Biochemist: Which surface of this bacterial acylphosphatase does the nanobody cover? Numbering runs sequentially along each chain.

Target: MRARKFWVSGQVQGVGYRYFAVRVARELGLKGWVRNLSDGRVEAYAAGPARLLEDFEARLRQGPPAGEVRGVEVEDSSHDGRIEGFDIR

Starting nanobody: QVQLVESGGGLVQPGGSLRLSCAASGFTFSDYLMIWVRQAPGKGPEWIAYIGYLTSFIRDDSTKGRFTISRDNAKNTLYLQMTSLKPEDTALYYCARERRASSGGYYRGPGTQVTVSS

Here is the predicted structure of the unmutated complex.
Amino acid sequence: MRARKFWVSGQVQGVGYRYFAVRVARELGLKGWVRNLSDGRVEAYAAGPARLLEDFEARLRQGPPAGEVRGVEVEDSSHDGRIEGFDIR
Amino acid sequence: QVQLVESGGGLVQPGGSLRLSCAASGFTFSDYLMIWVRQAPGKGPEWIAYIGYLTSFIRDDSTKGRFTISRDNAKNTLYLQMTSLKPEDTALYYCARERRASSGGYYRGPGTQVTVSS
């Protein structure tokens, strides 16, 4: 079990990005959360097997059809075992 | 030490094809998302393709349908298959891996030159 944090920049708020991220994370069986930041970015935390976190990152860089991802920054993070499921915060 | 070494570039005529390779060492290759980037003369870097464990996509609409990203985790090698090459594809192509550290940043190779000219 690994954990990572993601910061997504671009045209990513108001385009269904958070719902896209939740759907993808649940399909992959990842735990965590996603939220909008006041600076226009989307922040996500995900925990699971490294291979699935790689696939999650690939989907985050692609984004939903209505959005335009300019970049994704990724950082290794501590696993928070208290988090169940994957939800918008 | 993380090392990435690209190969397979060269001079090719418009409409031609090339297959670029990126040999990786110094890390567990299969645990990292890999990236192809290109940089044309006088332009900034353009991030064109991504591949995770099973999921891949081509980001740049101008290369969509002409380029394919793939990887061979047993050989620690990343590939970019390019077809129907155009003069505007002329660039230095390199592969990259994120550092995944609070300081950000990327490991990259020295790149392989692709020149499309008649």
């Amino acid at each position: 079990m690994r954990a990572r944090k993601f910061w997504v920049s671009g045209q990513v708020q108001g385009v269904g990005y958070r719902y896209f991220a939740v759907r993808v994370a649940r399909e992959l069986g990842l735990k965590g959360w996603v939220r909008n930041l006041s600076d226009g970015r989307v922040e996500a935390y995900a925990a699971g097997p490294a291979r699935l976190l790689e696939d999650f990152e690939a989907r985050l860089r692609q984004g939903p059809p209505a959005g335009e991802v300019r970049g994704v920054e990724v950082e290794d993070s501590s696993h928070d075992g208290r988090i169940e499921g994957f939800d918008i915060r | 030490q993380v090392q990435l070494v690209e190969s397979g570039g060269g001079l090719v005529q418009p409409g031609g094809s090339l297959r670029l390779s990126c040999a990786a060492s110094g890390f567990t290759f299969s645990d990292y998302l890999m990236i192809w980037v290109r940089q044309a003369p006088g332009k900034g870097p353009e991030w064109i393709a991504y591949i995770g464990y099973l999921t891949s996509f081509i980001r740049d609409d101008s290369t969509k349908g002409r380029f394919t990203i793939s990887r061979d985790n047993a050989k620690n090698t990343l590939y970019l298959q390019m077809t129907s090459l155009k003069p505007e594809d002329t660039a230095l192509y390199y592969c990259a891996r994120e550092r995944r550290a609070s300081s950000g940043g990327y490991y990259r190779g020295p790149g392989t030159q692709v020149t499309v000219s008649s």

Structural biologist: It covers a helix rich in charged residues and the strands beside it, with CDR1 and CDR2 mainly on the helix and CDR3 reaching the strands. Every structure and binding change here is a computed prediction, not a measurement.

Biochemist: What do the binder swaps Tyr53Asp and Phe57Asn do?

Structural biologist: They bring a large predicted loss. In the starting design, these CDR2 rings lie along the helix, Tyr53 against target Arg51 and Phe57 against target Arg61 and Gln62. The variant cannot be placed reliably, but small polar side chains probably cannot replace that broad packing.

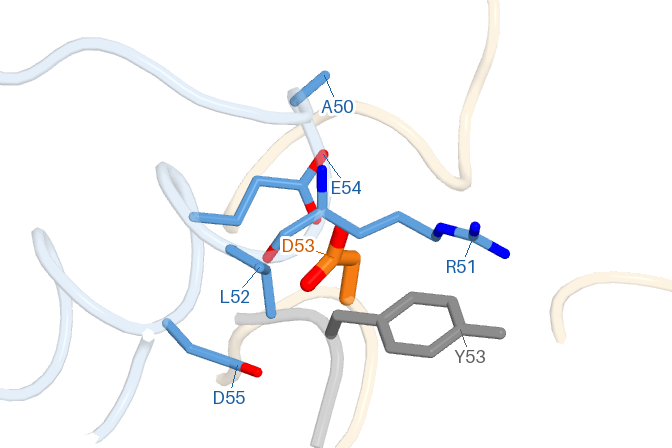
Tyr53Asp overlaid on the earlier pose near target Arg51 and Asp55, with the old side chain gray, the new one orange and target residues blue. Each close-up shows one of several predicted models, with close polar atoms joined by dashes; only those that persist from model to model count as bonds in the text.

Biochemist: And Arg100Glu with Ser102Lys, in CDR3?

Structural biologist: Computed binding drops sharply. Binder Arg100 forms a salt bridge with target Asp76 and rests on target Arg4 and Val74, while Ser102 has a backbone hydrogen bond to target Glu75. A glutamate might repel Asp76, though no dependable pose emerges to show it.

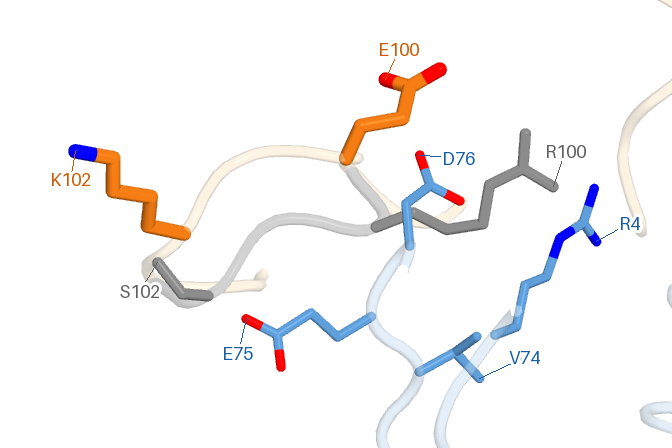
Arg100Glu and Ser102Lys overlaid on the earlier pose, with target Arg4, Val74, Glu75 and Asp76.

Biochemist: What about Glu98Ser and Ala101Ser in the same loop?

Structural biologist: The modelled interaction gets much stronger. Binder Glu98 pairs with target Arg61 but sits near the like-charged target Glu57; Ser98 instead hydrogen-bonds to target Glu54. Binder Ala101 only grazes the strand, whereas Ser101 hydrogen-bonds to target Asp76. Less repulsion and new hydrogen bonds could both help, and the pose shifts too. This becomes the parent, the design that further swaps build on.

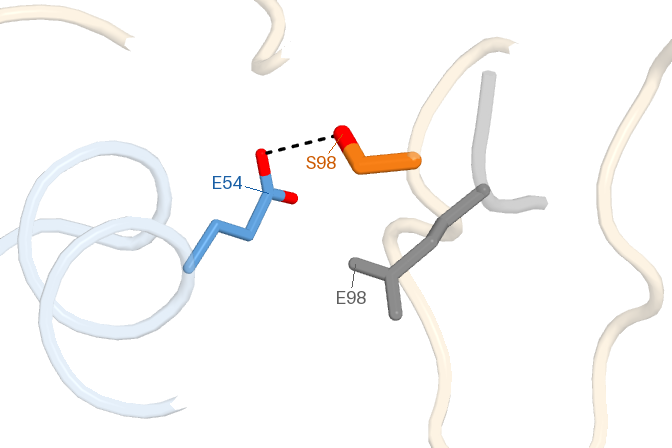
Glu98Ser beside target Glu54, with the old binder overlaid on the new pose.

Biochemist: How does that parent take Leu54Gln and Phe57Trp?

Structural biologist: With a large predicted loss. Binder Gln54 keeps leucine's contacts with target Leu28, Leu52 and Asp55. Binder Phe57 now lies against target Ala58, Arg59 and Gln62, but tryptophan retains only Gln62. The bigger ring may fit the helix poorly, and binder Thr55 also loses a hydrogen bond to target Asp55.

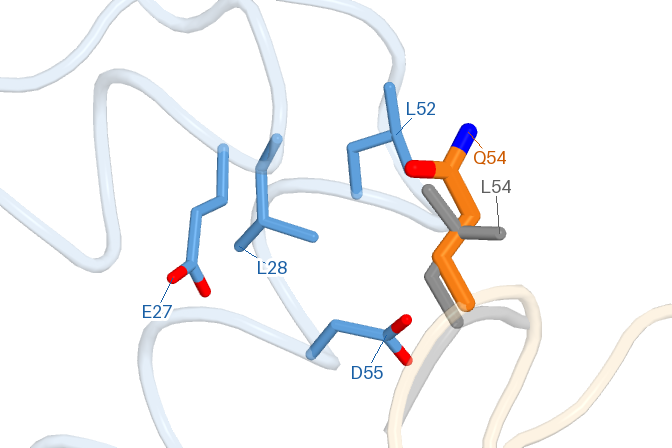
Leu54Gln with target Leu28, Leu52 and Asp55.

Biochemist: The next round pairs Phe57Ile with Ser98Arg.

Structural biologist: Computed binding falls steeply. Binder Arg98 forms salt bridges with target Glu54 and Glu57 but approaches the positive target Arg4, and Ile57 loses the ring's contact with target Arg59. Repulsion and reduced packing may outweigh the new bridges.

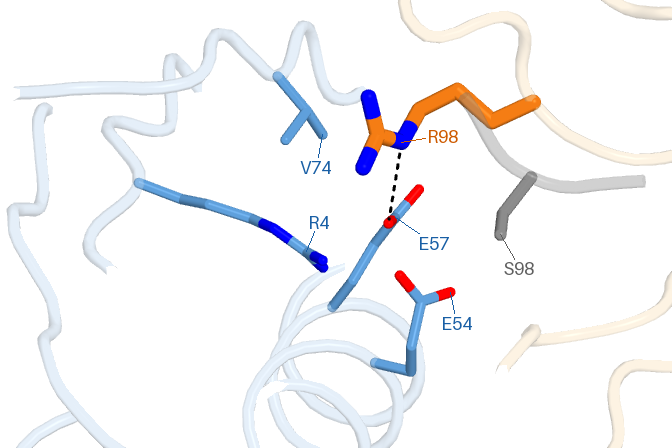
Ser98Arg among target Arg4, Glu54, Glu57 and Val74, with the old binder overlaid on the new pose.

Biochemist: And Phe57His with Ser98Asn?

Structural biologist: The modelled interaction is far weaker. Binder His57 keeps only target Gln62, while Asn98 rests on target Val74 without serine's hydrogen bond to target Glu54. The pose moves, and either swap could be responsible.

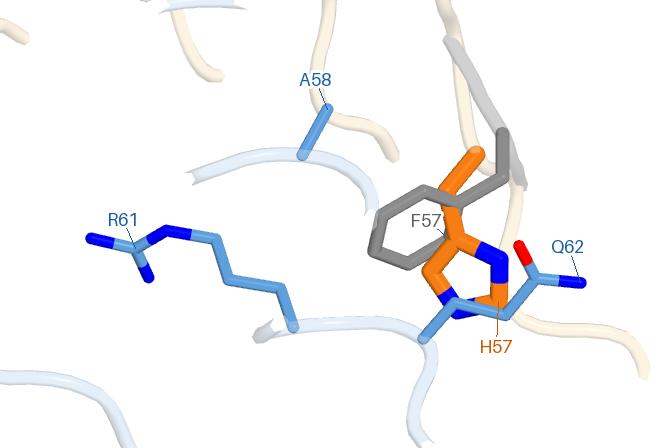
Phe57His near target Ala58, Arg61 and Gln62, with the old binder overlaid on the new pose.

Biochemist: What comes of Leu33Ile and Tyr53Phe?

Structural biologist: They are predicted to diminish binding greatly. In the parent, CDR1's Leu33 leans on target Glu54, and Tyr53 on target Arg51 and Leu52. The swaps merely move a branch and remove a hydroxyl, yet no trustworthy pose results. The contacts don't explain so large an effect.

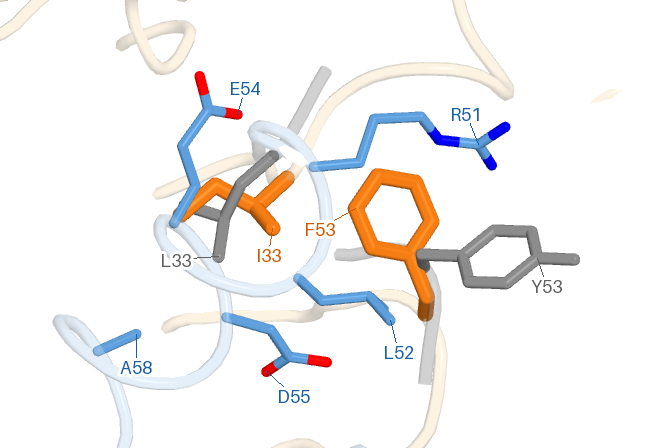
Leu33Ile and Tyr53Phe with target Arg51, Leu52, Glu54 and Asp55.

Biochemist: How about Gly52His and Arg99His?

Structural biologist: A large predicted loss, with the binder's placement uncertain. Binder Gly52 just brushes target Asp55, so a ring there may crowd the helix. The other swap removes binder Arg99, which pairs with target Glu57 but lies near the positive target Arg61.

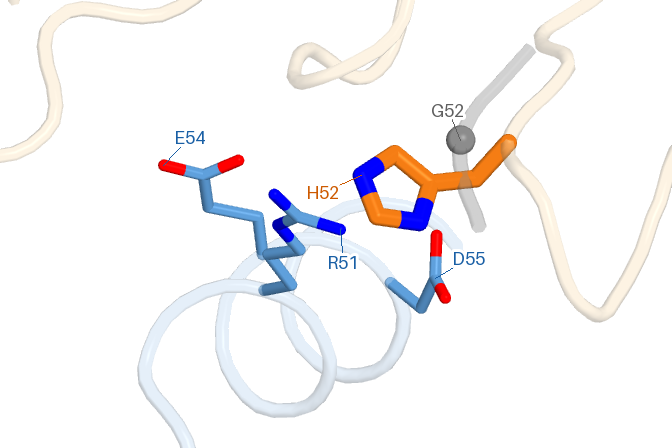
Gly52His near target Arg51, Glu54 and Asp55.

Biochemist: Suppose Tyr53Phe comes with Phe57Leu.

Structural biologist: Computed binding goes down a long way. Binder Phe53 keeps target Arg51 and Asp55 but loses Leu52, and Leu57 loses target Arg59. The pose shifts, breaking the salt bridge from binder Asp31 to target Arg51. Hydrophobic character alone seems insufficient at this pair of positions.

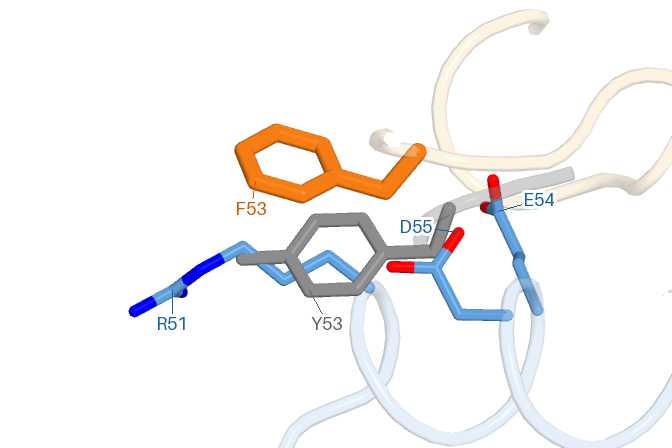
Tyr53Phe near target Arg51, Glu54 and Asp55, with the old binder overlaid on the new pose.

Biochemist: What do Leu33Lys and Arg59Gln do in the binder?

Structural biologist: They weaken the modelled interaction severely. Leu33Lys puts a charge where leucine meets target Glu54. Binder Arg59 hydrogen-bonds to the backbone of target Arg61 and Val69, which the shorter glutamine may not reach. Without a reliable pose, that remains inference.

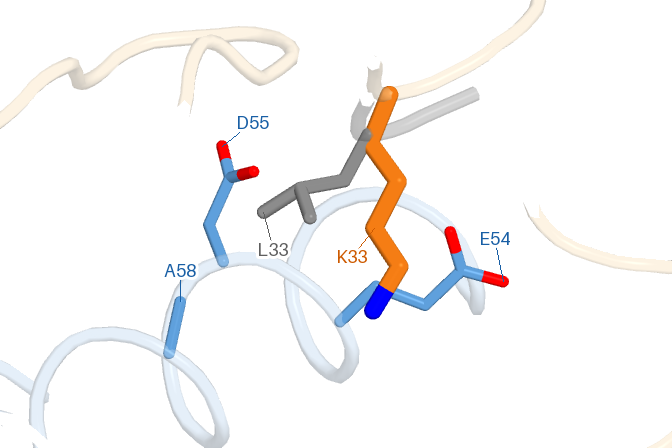
Leu33Lys with target Glu54, Asp55 and Ala58.

Biochemist: And Leu54Ile with Ser102Gly?

Structural biologist: A predicted loss, though a more moderate one. Binder Ile54 keeps the backbone hydrogen bond to target Asp55 but leaves target Leu28 and Leu52. In this parent, Ser102 hydrogen-bonds to target Asp76 and touches Val74 and Glu75; glycine only skims Glu75. Losing the hydroxyl may loosen CDR3's hold on the strand.

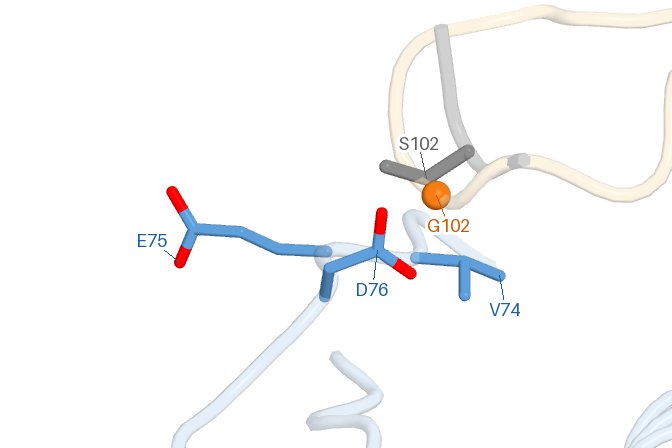
Ser102Gly beside target Val74, Glu75 and Asp76.

Biochemist: What happens with Leu54Ser and Arg99Ser?

Structural biologist: Computed binding goes up substantially. Binder Ser54 gives up leucine's packing but adds a side-chain hydrogen bond to target Asp55 alongside the backbone one. Ser99 has no lasting target contact, shedding both arginine's salt bridge to target Glu57 and its closeness to target Arg61. A hydroxyl suited to the carboxylate, relief of repulsion, or both may account for it. The pose shifts, with binder Asp31 trading target Arg51 for Arg2, and this is the new parent.

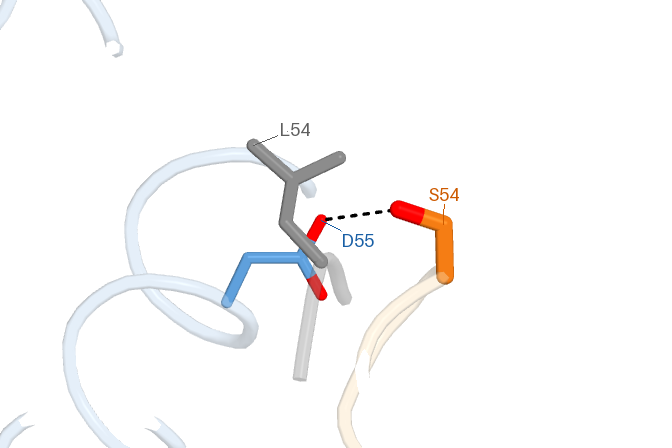
Leu54Ser at target Asp55, with the old binder overlaid on the new pose.

Biochemist: From there, what about Tyr32Asp and Tyr106Lys?

Structural biologist: The modelled interaction gets much weaker. In CDR1, Asp32 loses tyrosine's backbone hydrogen bond to target Glu54. In CDR3, Tyr106 hydrogen-bonds to target Arg61 and the backbone of Val72, while lysine finds no stable partner. Each swap gives the residue the same charge as a former partner, which may drive them apart.

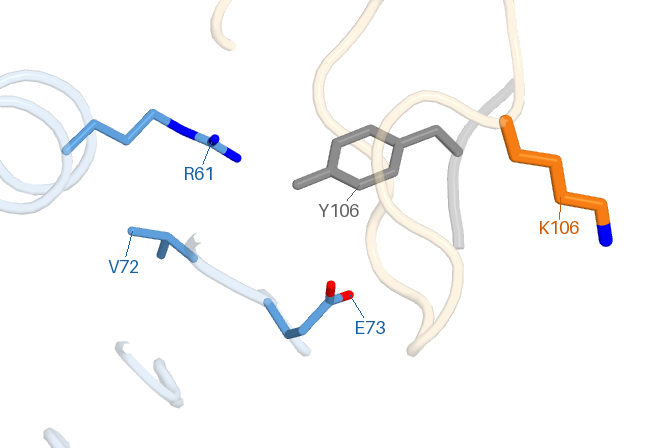
Tyr106Lys with target Arg61, Val72 and Glu73.

Biochemist: And the round with Ser30His and Gly52Glu?

Structural biologist: It gives a large predicted loss and no settled pose. Binder Ser30 hardly reaches target Glu54, while Gly52 lightly meets target Glu54, Asp55 and Ala58. Glutamate brings bulk and negative charge to that acidic patch. Like histidine earlier, it may lack room, though neither swap appears alone.

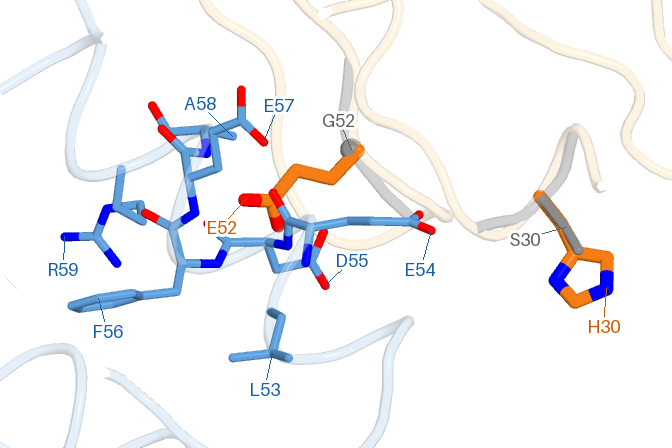
Ser30His and Gly52Glu overlaid on the earlier pose, near target Glu54, Asp55 and Ala58.

Biochemist: How do Thr55Ala and Tyr106Glu fare?

Structural biologist: They are predicted to diminish binding markedly. Binder Ala55 still touches target Asp55, but loses threonine's side-chain hydrogen bond to it and the packing against target Ala58 and Arg59. Threonine's hydroxyl and methyl seem suited to this mixed surface. Binder Glu106 also loses tyrosine's hydrogen bonds, so neither charge tried there replaces them.

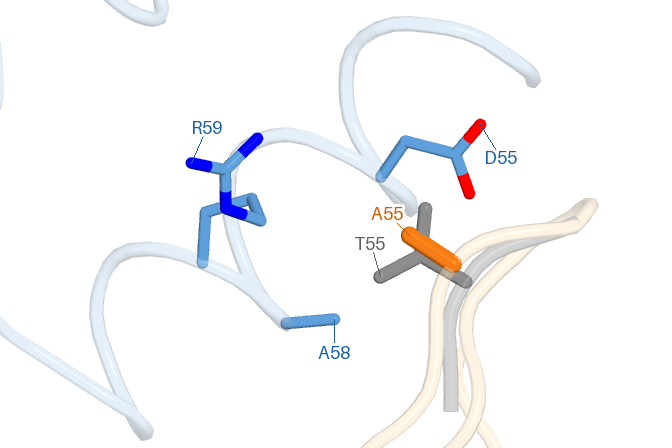
Thr55Ala with target Asp55, Ala58 and Arg59.

Biochemist: What about Tyr50Ser with Arg100Trp?

Structural biologist: Computed binding is far lower. Binder Tyr50 lies against target Arg61, which serine scarcely reaches. Trp100 settles on target Glu73 and Val74, losing arginine's salt bridge to Asp76 and moving its backbone pairing from Asp76 to Val74. Binder Tyr106 loses its hydrogen bonds too, so the cost may be spread across helix and strand.

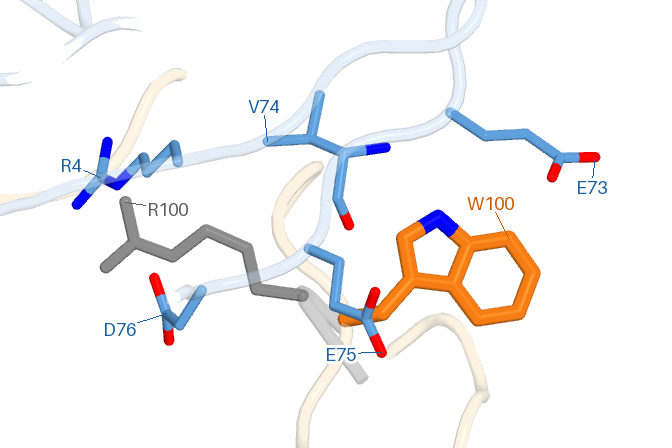
Arg100Trp near target Arg4, Glu73, Val74 and Asp76.

Biochemist: And Asp31Tyr with Ser102Lys?

Structural biologist: Predicted binding is essentially unchanged, so the parent stays. Binder Tyr31 keeps the backbone hydrogen bonds to target Arg4 and Glu54, and exchanges the salt bridge with target Arg2 for packing against Arg2 and Ala50. It also removes a like charge near Glu54, so the effects may cancel. Binder Lys102 rests on target Glu75, which serine only grazes in this parent.

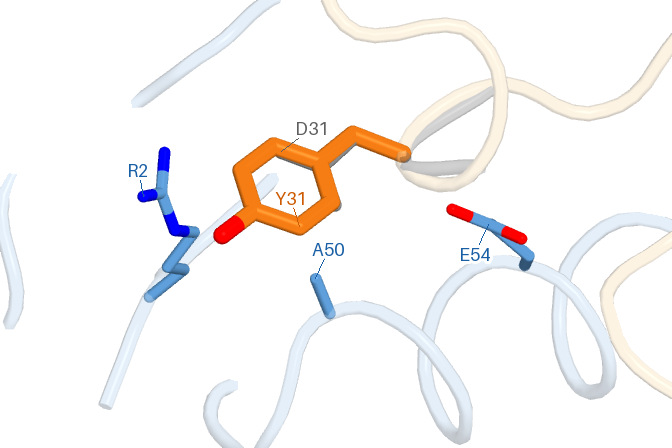
Asp31Tyr with target Arg2, Ala50 and Glu54.

Biochemist: Which design comes out best overall?

Structural biologist: The one carrying Leu54Ser, Glu98Ser, Arg99Ser and Ala101Ser, with a confidently modelled interface and a large predicted gain over the start.

Its sequence: QVQLVESGGGLVQPGGSLRLSCAASGFTFSDYLMIWVRQAPGKGPEWIAYIGYSTSFIRDDSTKGRFTISRDNAKNTLYLQMTSLKPEDTALYYCARSSRSSSGGYYRGPGTQVTVSS

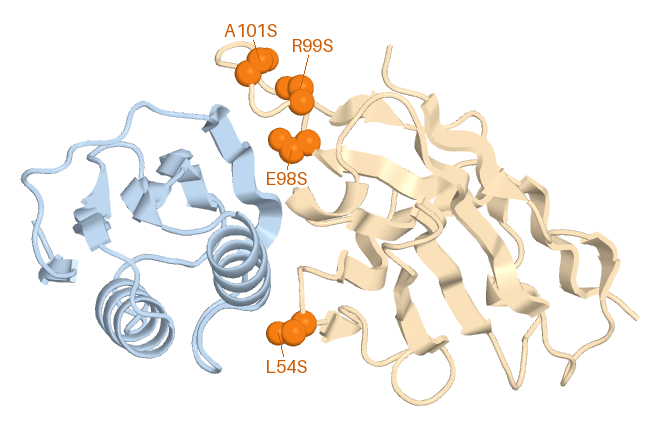
The final complex, with the target pale blue, the binder pale orange and side chains that differ from the start as orange spheres.

Biochemist: So what does this target want from a binder?

Structural biologist: The swaps come in pairs, so preferences at single positions are inferred. On the helix, the predictions favor small hydroxyl side chains, binder Ser54 and Thr55, around target Asp55. They favor aromatic rings against long polar side chains: binder Tyr53 on target Arg51, Tyr50 on target Arg61 and Phe57 on target Gln62. Binder Leu33 adds packing, and Tyr32 a backbone hydrogen bond.

Along the strand, they favor long hydrogen-bond donors: binder Arg100 for target Asp76, and binder Arg59 and Tyr106 for the target backbone at Val69 and Val72. Serines do best at binder positions 98, 99 and 101, although none is a main contact in the final model, and positions 31 and 102 show some tolerance.

The predictions argue against bulk at binder Gly52, replacing the interface rings or Arg100, and charged side chains at binder positions 98 and 99, where a salt bridge to one target residue comes with a like charge close by.